How can a nanobody cover a patch of hydrophobic side chains while also satisfying the charged groups and exposed backbone around it? That is the problem posed by this site on a bacterial nuclear transport factor 2 family protein, where aromatic and aliphatic residues lie among glutamates and arginines. Every structure and outcome described here is computed, not measured.

Target sequence: MIENDADEIGRFMADDWTIVGSDGSIGDKATFLGLVRSETLTHDVMESGDFNVRVYGDSAVVTSHGVSGGKYQGQPFREVERVSCVFVRQGGEWKCVLTHLSRIATSAPPNS

Starting nanobody: QVQLVESGGGLVQPGGSLRLSCAASGFTIDLAIMGWYRQAPGKQRELVARFFLNGFIKYADSVKGRFTISGDNAKNTVYLQMNSLKPEDTAVYYCNAEDLEDAYGDYLPEYWGQGTQVTVSS

The two are predicted to dock like this:
């Protein structure tokens, strides 16, 4: 069961965090957390793995394989994505400043 | 050296509460994937609660609504608040970390604590 705790989600984000969606959209922290708090965005599946991490002093680039699914505005979704995150150390803590999503094409037929 | 030290276990009556702590040293929890697992006698170790790197949380269905995982980056500590405890929650509880800060290539260091016993008896 995936829990949408906006306070814990916000803990990892810098104040100026942005997310680039697979469709090229750009979101910000306040909008994203608002969707979570209102339950406009919910998740019932989330998986991550295949982490690659490069640390450059006070910056880190993390890429991974991600699966997410749930509902957005009442409509179900399911995505498989390559996820890139940039972290920066701020005040002694790592904070994510950017999340970039790239949809992974599947071989599954669209109707099966 | 890397250590995860669990504390807060003990004997409690059904319906009671406990708060487990996992103090980390040798790495920072804010660039790590932190979680709690448990192992009851004769059973396989199972997930209780874990963070994803993006701050979302996964709970086992059996504990949802009763247990809450949280983190305190300043104390480098992760907690498990356990409410409405049942005899079925009796187990050794382990803290787990996947340390992204010290990862390189496809190597991702993983650490386990020694565990803390939680016993829920009638």
């Amino acid at each position: 069961m995936i829990e949408n705790d906006a306070d814990e989600i916000g803990r990892f984000m810098a104040d100026d965090w942005t997310i680039v969606g697979s469709d090229g959209s750009i979101g910000d922290k306040a909008t994203f957390l608002g969707l979570v708090r209102s339950e406009t965005l919910t998740h019932d599946v989330m998986e991550s793995g295949d982490f690659n991490v490069r640390v450059y002093g006070d910056s880190a680039v993390v890429t991974s394989h991600g699966v997410s699914g749930g509902k957005y505005q009442g409509q179900p979704f399911r995505e498989v994505e390559r996820v890139s995150c940039v972290f920066v150390r701020q005040g002694g803590e790592w904070k994510c400043v950017l999340t970039h999503l790239s949809r992974i094409a599947t071989s599954a037929p669209p109707n099966s | 050296q890397v250590q995860l030290v669990e504390s807060g276990g003990g004997l409690v009556q059904p319906g009671g509460s406990l708060r487990l702590s996992c103090a980390a040293s040798g790495f920072t929890i804010d660039l790590a994937i932190m979680g709690w697992y448990r192992q009851a006698p004769g059973k396989q170790r199972e997930l209780v609660a874990r963070f994803f790197l993006n701050g979302f949380i996964k709970y086992a269905d059996s504990v949802k609504g009763r247990f809450t995982i949280s983190g305190d980056n300043a104390k480098n500590t992760v907690y498990l608040q356990m409410n409405s405890l049942k005899p079925e929650d009796t187990a050794v509880y382990y803290c787990n970390a996947e340390d992204l800060e010290d990862a390189y290539g496809d190597y991702l260091p993983e650490y386990w604590g020694q565990g803390t016993q939680v016993t829920v008896s009638s």

Residues are numbered sequentially along each chain, with no antibody numbering scheme. Each design is made from and compared with the reference, the best design so far, which is initially the starting nanobody.

## Design 1: L31I, L53D, G55D

Binder L31 in CDR1 rests against target F87 and W94. In CDR2, L53 touches target V62 and F87, while G55 grazes target E8, I9 and F12. What do L31I, L53D and G55D do together?

The design ranks far lower, and the prediction cannot place it reliably. Two new carboxylates near hydrophobic surfaces are a plausible cause, but the three changes cannot be separated here.

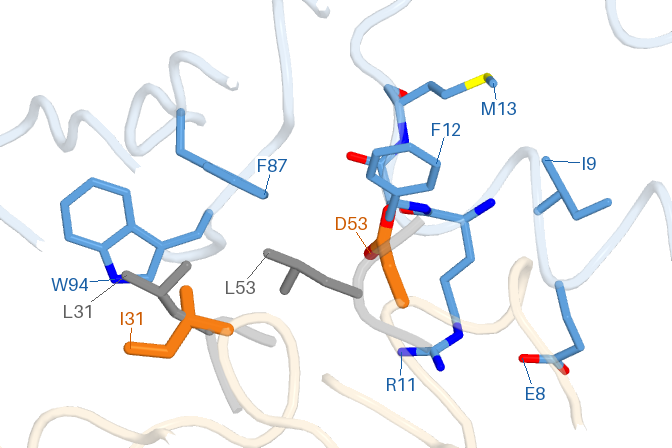
L53D and L31I overlaid on the reference pose near target F12, F87 and W94, with old side chains gray, new ones orange and target residues blue. Only one of the repeated predictions is pictured each time, with dashes for its possible hydrogen bonds; only those that persist from model to model count as bonds in the text.

## Design 2: D30N, F52Y, L53E

Binder D30 touches target E93 and W94 and hydrogen-bonds to the latter's backbone. Binder F52 meets target I2, M46 and E47, and L53 meets target V62 and F87. How does a design with D30N, F52Y and L53E fare?

It comes out far behind in the prediction, with no dependable pose. Charge at position 53 is again a suspect, although either milder change could contribute.

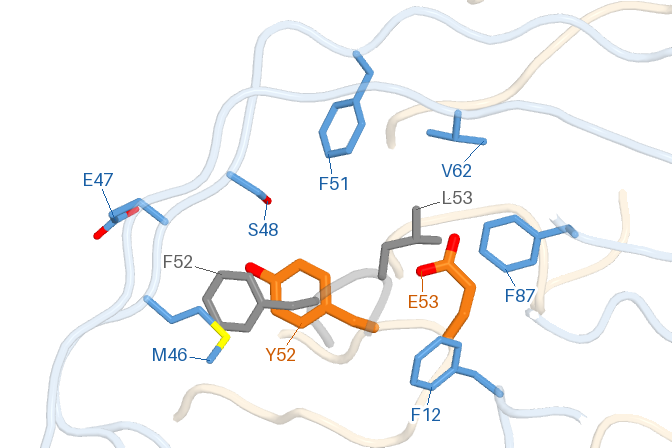
L53E and F52Y overlaid on the reference pose near target M46, E47, V62 and F87.

## Design 3: L53D

What happens when L53D alone replaces the binder leucine that lies against target V62 and F87?

This one change is predicted to weaken binding greatly, leaving no trustworthy placement. Aspartate probably gives up its surrounding water with nothing in this nonpolar patch to compensate. That could be enough to explain design 1, without showing that its other changes are harmless.

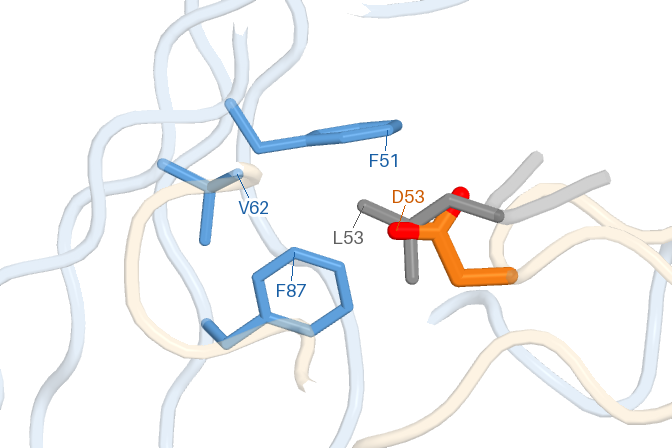
L53D overlaid on the reference pose beside target F51, V62 and F87.

## Design 4: L31K, F51L, F52W

Binder L31 contacts target F87 and W94, binder F51 contacts target E8, and binder F52 contacts target I2, M46 and E47. What follows from L31K, F51L and F52W?

The design ranks far lower, and its pose is uncertain. A charge beside aromatic rings, a lost ring and an enlarged ring could each disturb the fit.

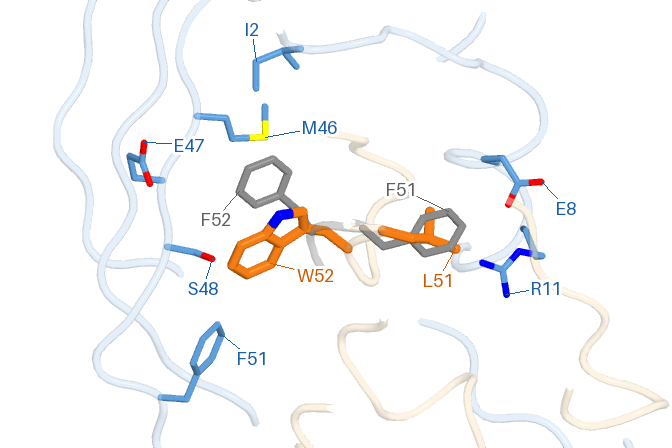
F52W and F51L overlaid on the reference pose near target I2, E8, M46 and E47.

## Design 5: N54S, G55M, E101S

Binder N54 and G55 lightly brush the target around I9 and F12. In CDR3, E101 forms a salt bridge with target R89 and a hydrogen bond to target W94. Where do N54S, G55M and E101S leave the design?

It ranks about level, and the reference stays. The binder adopts a different pose, in which S101 loses both bonds, S54 grazes target E8, and the backbone of binder M55 hydrogen-bonds to target S48. Gains may offset losses, so this does not show that E101 is dispensable.

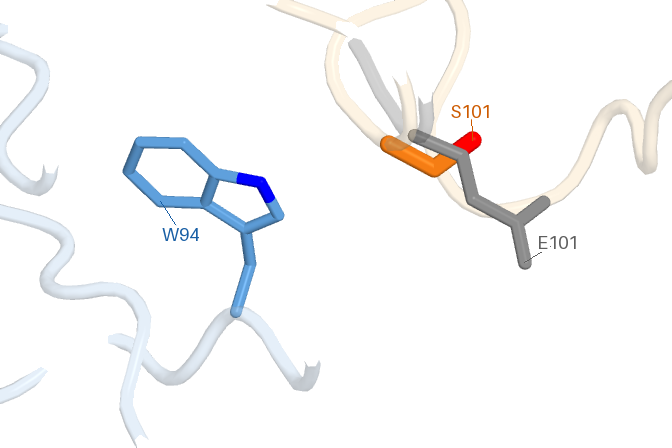
E101S near target W94, with the old binder overlaid on the new pose.

## Design 6: G105N

G105 in CDR3 only skims target F51, N52 and V53. Does adding a side chain through G105N matter?

The ranking is essentially unchanged, and glycine is retained. Asparagine skims the same residues, apparently neither helping nor obstructing this version of the loop.

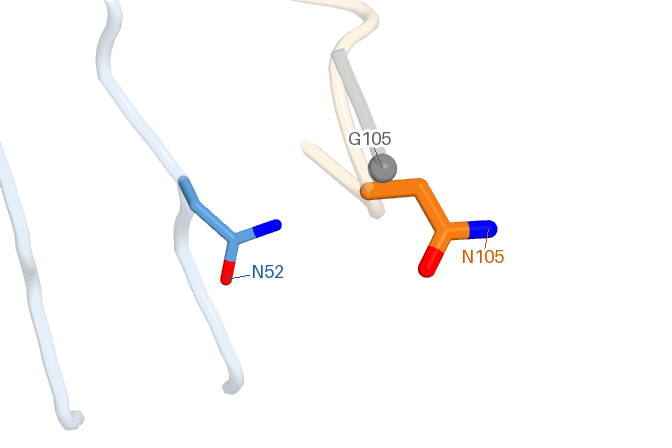
G105N beside target N52.

## Design 7: F51L

Binder F51 in CDR2 leans on E8 in a target helix. What is the effect of F51L alone?

The modelled interface deteriorates sharply. Leucine hardly reaches E8, binder F52 loses target I2 and E47, and binder F56 loses target F32. The ring seems to support neighboring CDR2 contacts in a way that leucine, though also hydrophobic, cannot.

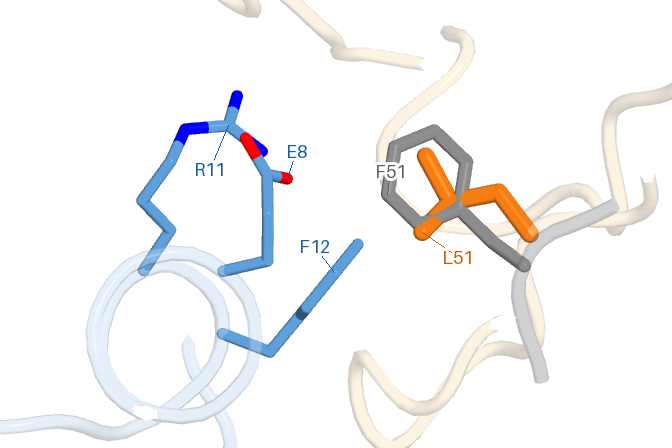
F51L with target E8, R11 and F12.

## Design 8: D30Y, I57R, Y59F

Binder D30 sits against target E93 and W94. In CDR2, I57 and Y59 pair backbone to backbone with target E3 and M1, and touch target E8 and E3, respectively. What comes of D30Y, I57R and Y59F?

The combination falls far behind in the prediction and yields no reliable pose. New side chains may upset the backbone pairing or the CDR1 contact, but no single change can be blamed.

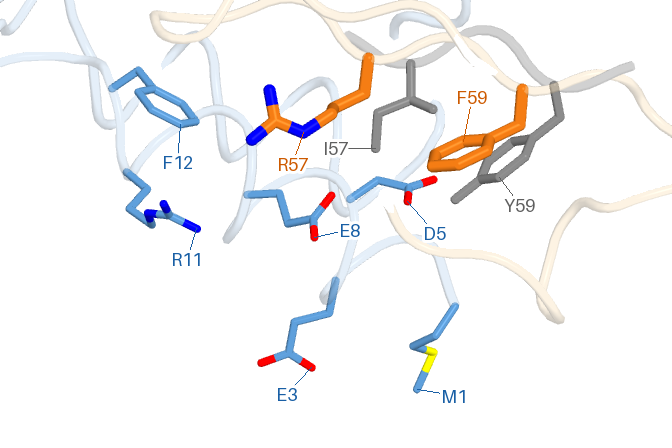
I57R and Y59F near target M1, E3 and E8.

## Design 9: Y104I

Y104 in CDR3 makes only glancing contact with target V53. How does Y104I compare?

It ranks higher and becomes the reference. Isoleucine has no persistent target contact, and the salt bridge from binder K58 to target E47 disappears. The contacts do not explain the gain.

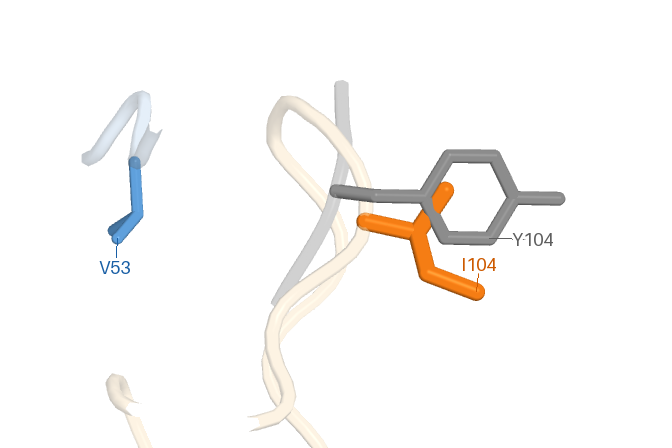
Y104I beside target V53.

## Design 10: A103G

The neighboring binder residue, A103, presses against target V53. What happens when A103G removes its methyl group?

The modelled interface improves, and A103G joins Y104I in the reference. Glycine scarcely meets V53, but binder L108 now packs against that valine. A smaller, more flexible residue may let CDR3 settle along the target strand.

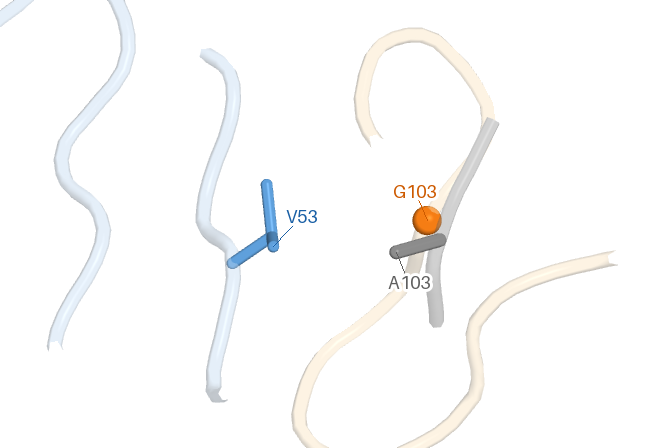
A103G beside target V53.

## Design 11: L53T

In this reference, binder L53 rests on target F87. What does the smaller, polar but uncharged side chain of L53T do?

It is predicted to weaken binding. Threonine touches target F51 instead, and binder F51 gains target F12, but binder F56 loses target N4 and binder L100 loses target V62. Alongside the larger penalty for aspartate, this suggests that the patch prefers a fully nonpolar side chain with leucine's reach.

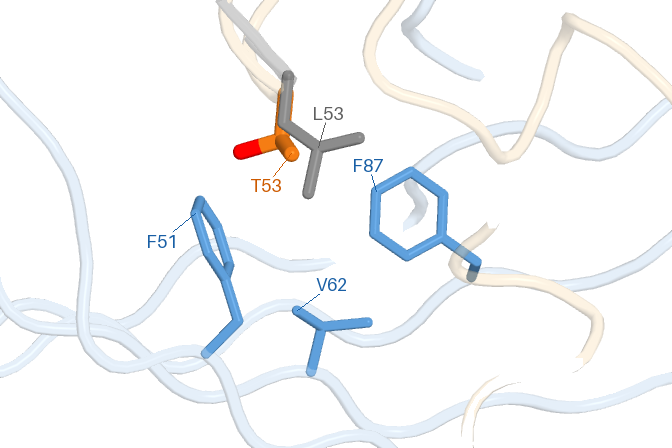
L53T among target F51, V62 and F87.

## Design 12: F52D, F56N, D106S

Binder F52 covers target I2, M46 and E47, while binder F56 touches target N4, I9, F32, H43 and M46. D106 in CDR3 hydrogen-bonds to target N52. What results from F52D, F56N and D106S?

The design ranks far lower, with no credible placement on the target. Trading two broadly packed rings for small polar groups is the likeliest cause, though D106S may share responsibility.

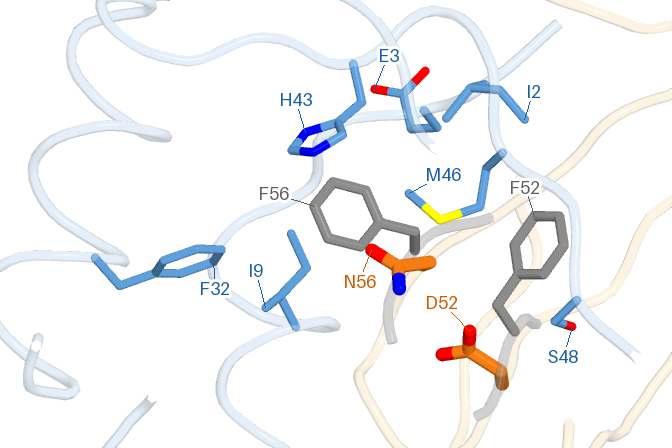
F56N and F52D overlaid on the reference pose near target I2, I9, F32, H43 and M46.

## Design 13: I29P

I29 in CDR1 has no lasting contact with the target. Does I29P make a difference?

It comes out behind in the prediction. Proline also makes no lasting contact, and binder T28 gains one with target W94, so the contacts leave the decline unexplained. Proline may restrict the loop's shape unfavorably.

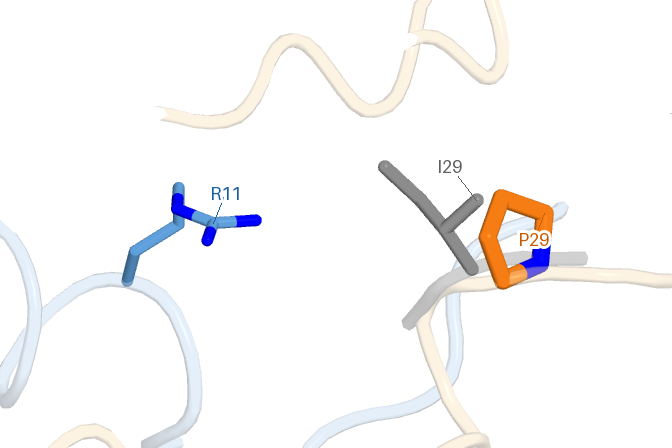
I29P with target R11.

## Design 14: F51Y, F56Y, I104V

Binder F51 touches target E8, binder F56 lies among target N4, I9, F32, H43 and M46, and binder I104 at most grazes target V53. How do F51Y, F56Y and I104V perform?

Together they are predicted to strengthen binding, and all three enter the reference. Y51 hydrogen-bonds to target E8 and R11 while packing against target E8 and F12. Y56 adds a hydrogen bond to target H43 and keeps its other neighbors except F32. The gain comes despite binder D30 now lying close to the like charge of target E93. The hydroxyls plausibly satisfy polar partners while the rings preserve packing, but no change is tested alone.

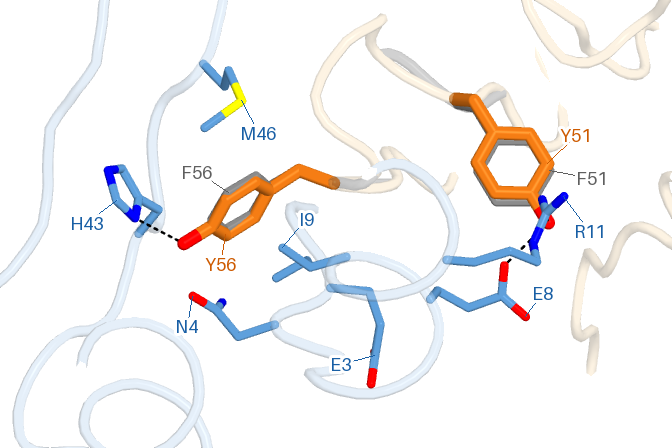
F56Y and F51Y with target N4, E8, I9, R11, H43 and M46.

## Design 15: G105H

Binder G105 now shares a backbone-to-backbone hydrogen bond with target V53. What does G105H do in this setting?

The design ranks lower. The hydrogen bond survives, so the contacts offer no clear explanation. Asparagine is neutral in design 6, where the loop lacks this bond, which suggests that glycine may matter once the loop lies against the strand.

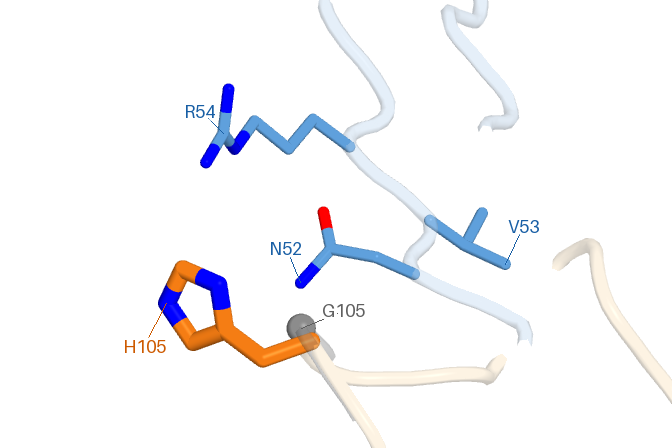
G105H near target N52, V53 and R54.

## Design 16: G103H

Binder G103 has only faint contact with target V53. What happens when G103H puts a ring there?

The modelled interface deteriorates greatly. Histidine packs against V53 and hydrogen-bonds to its backbone, but that valine loses both its bond to binder G105 and its packing with binder L108. As glycine also outranks alanine here, a side chain probably obstructs more valuable contacts farther along the loop.

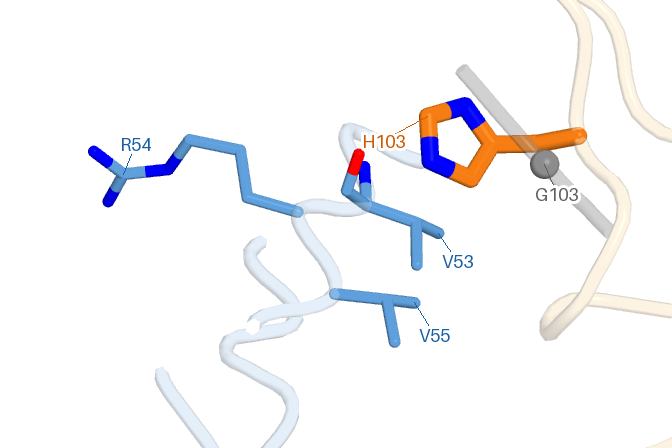
G103H near target V53, R54 and V55.

## Design 17: G105S

With the backbone of binder G105 bonded to target V53, how does the small side chain of G105S fare?

It comes out far behind in the prediction. Serine loses the bond and merely brushes target F51, N52 and V53, while binder L108 also loses V53. The larger histidine costs less, so size alone is not the explanation, and the backbone shapes available to glycine may be what counts.

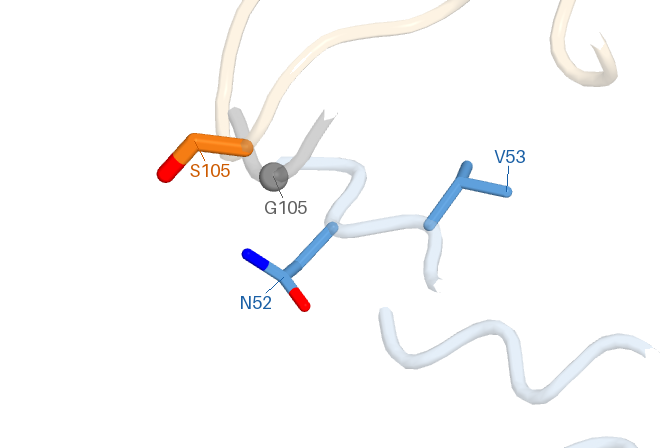
G105S near target N52 and V53.

## Design 18: D30E, Y51K, L108I

Binder D30 contacts target E93 and W94. Binder Y51 hydrogen-bonds to target E8 and R11 and touches target F12, while binder L108 rests on target F51 and V53. What is the net effect of D30E, Y51K and L108I?

The design ranks lower. K51 forms a salt bridge with target E8 but gives up tyrosine's other contacts. E30 keeps the backbone bond to target W94 without the packing and remains near target E93, while I108 keeps both partners. Other contacts shift, with binder Y59 gaining a hydrogen bond to target E3 and binder L53 losing target V62, for example. Loss of the ring is a reasonable suspect given F51L, but it is not isolated here.

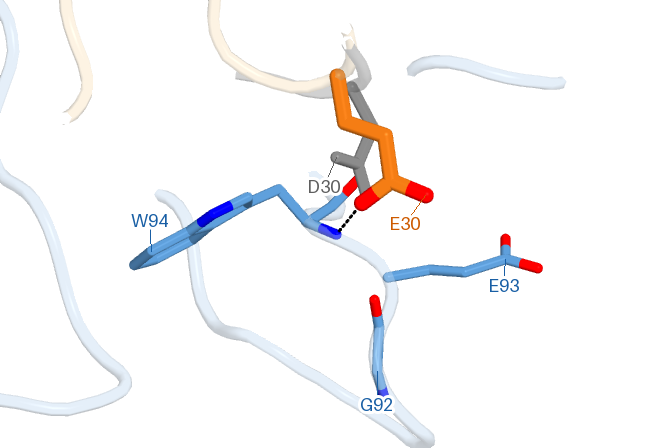
D30E near target G92, E93 and W94.

## What this target wants

The best overall is design 14, which ranks far higher than the starting nanobody and differs from it by F51Y, F56Y, A103G and Y104V.

Final sequence: QVQLVESGGGLVQPGGSLRLSCAASGFTIDLAIMGWYRQAPGKQRELVARYFLNGYIKYADSVKGRFTISGDNAKNTVYLQMNSLKPEDTAVYYCNAEDLEDGVGDYLPEYWGQGTQVTVSS

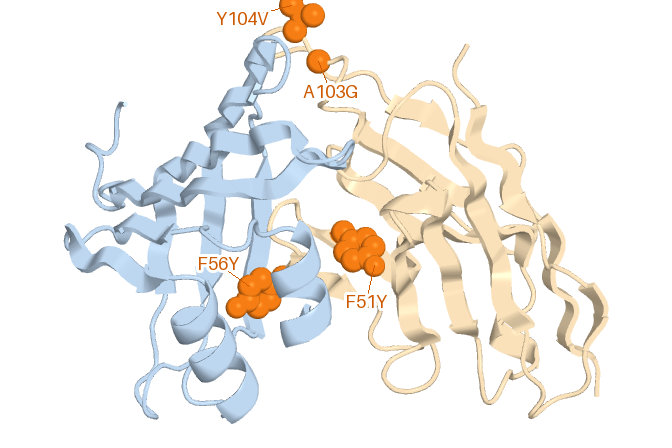
The final complex, with the target pale blue, the binder pale orange and the side chains that differ from the start as orange spheres.

The predictions favor an aromatic and hydrophobic CDR2. That means leucine at 53 against target V62 and F87, and a ring at 51 facing target E8. Rings at 52 and 56 also appear valuable, and tyrosines at 51 and 56 add hydrogen bonds, although this evidence comes from combined changes.

In CDR3, the predictions favor glycines at 103 and 105 and an aliphatic residue at 104, with the loop's backbone bonded to target V53 and binder L108 packed beside it. The best model also retains binder D30, L31 and E101 around target W94, and the backbone pairing of binder I57 and Y59 with target E3 and M1, though their individual worth is untested.

The changes to avoid, as modelled, are acidic or small polar residues at 53, loss of the CDR2 rings, proline at 29, and side chains at 103 or 105 once CDR3 lies against the target strand.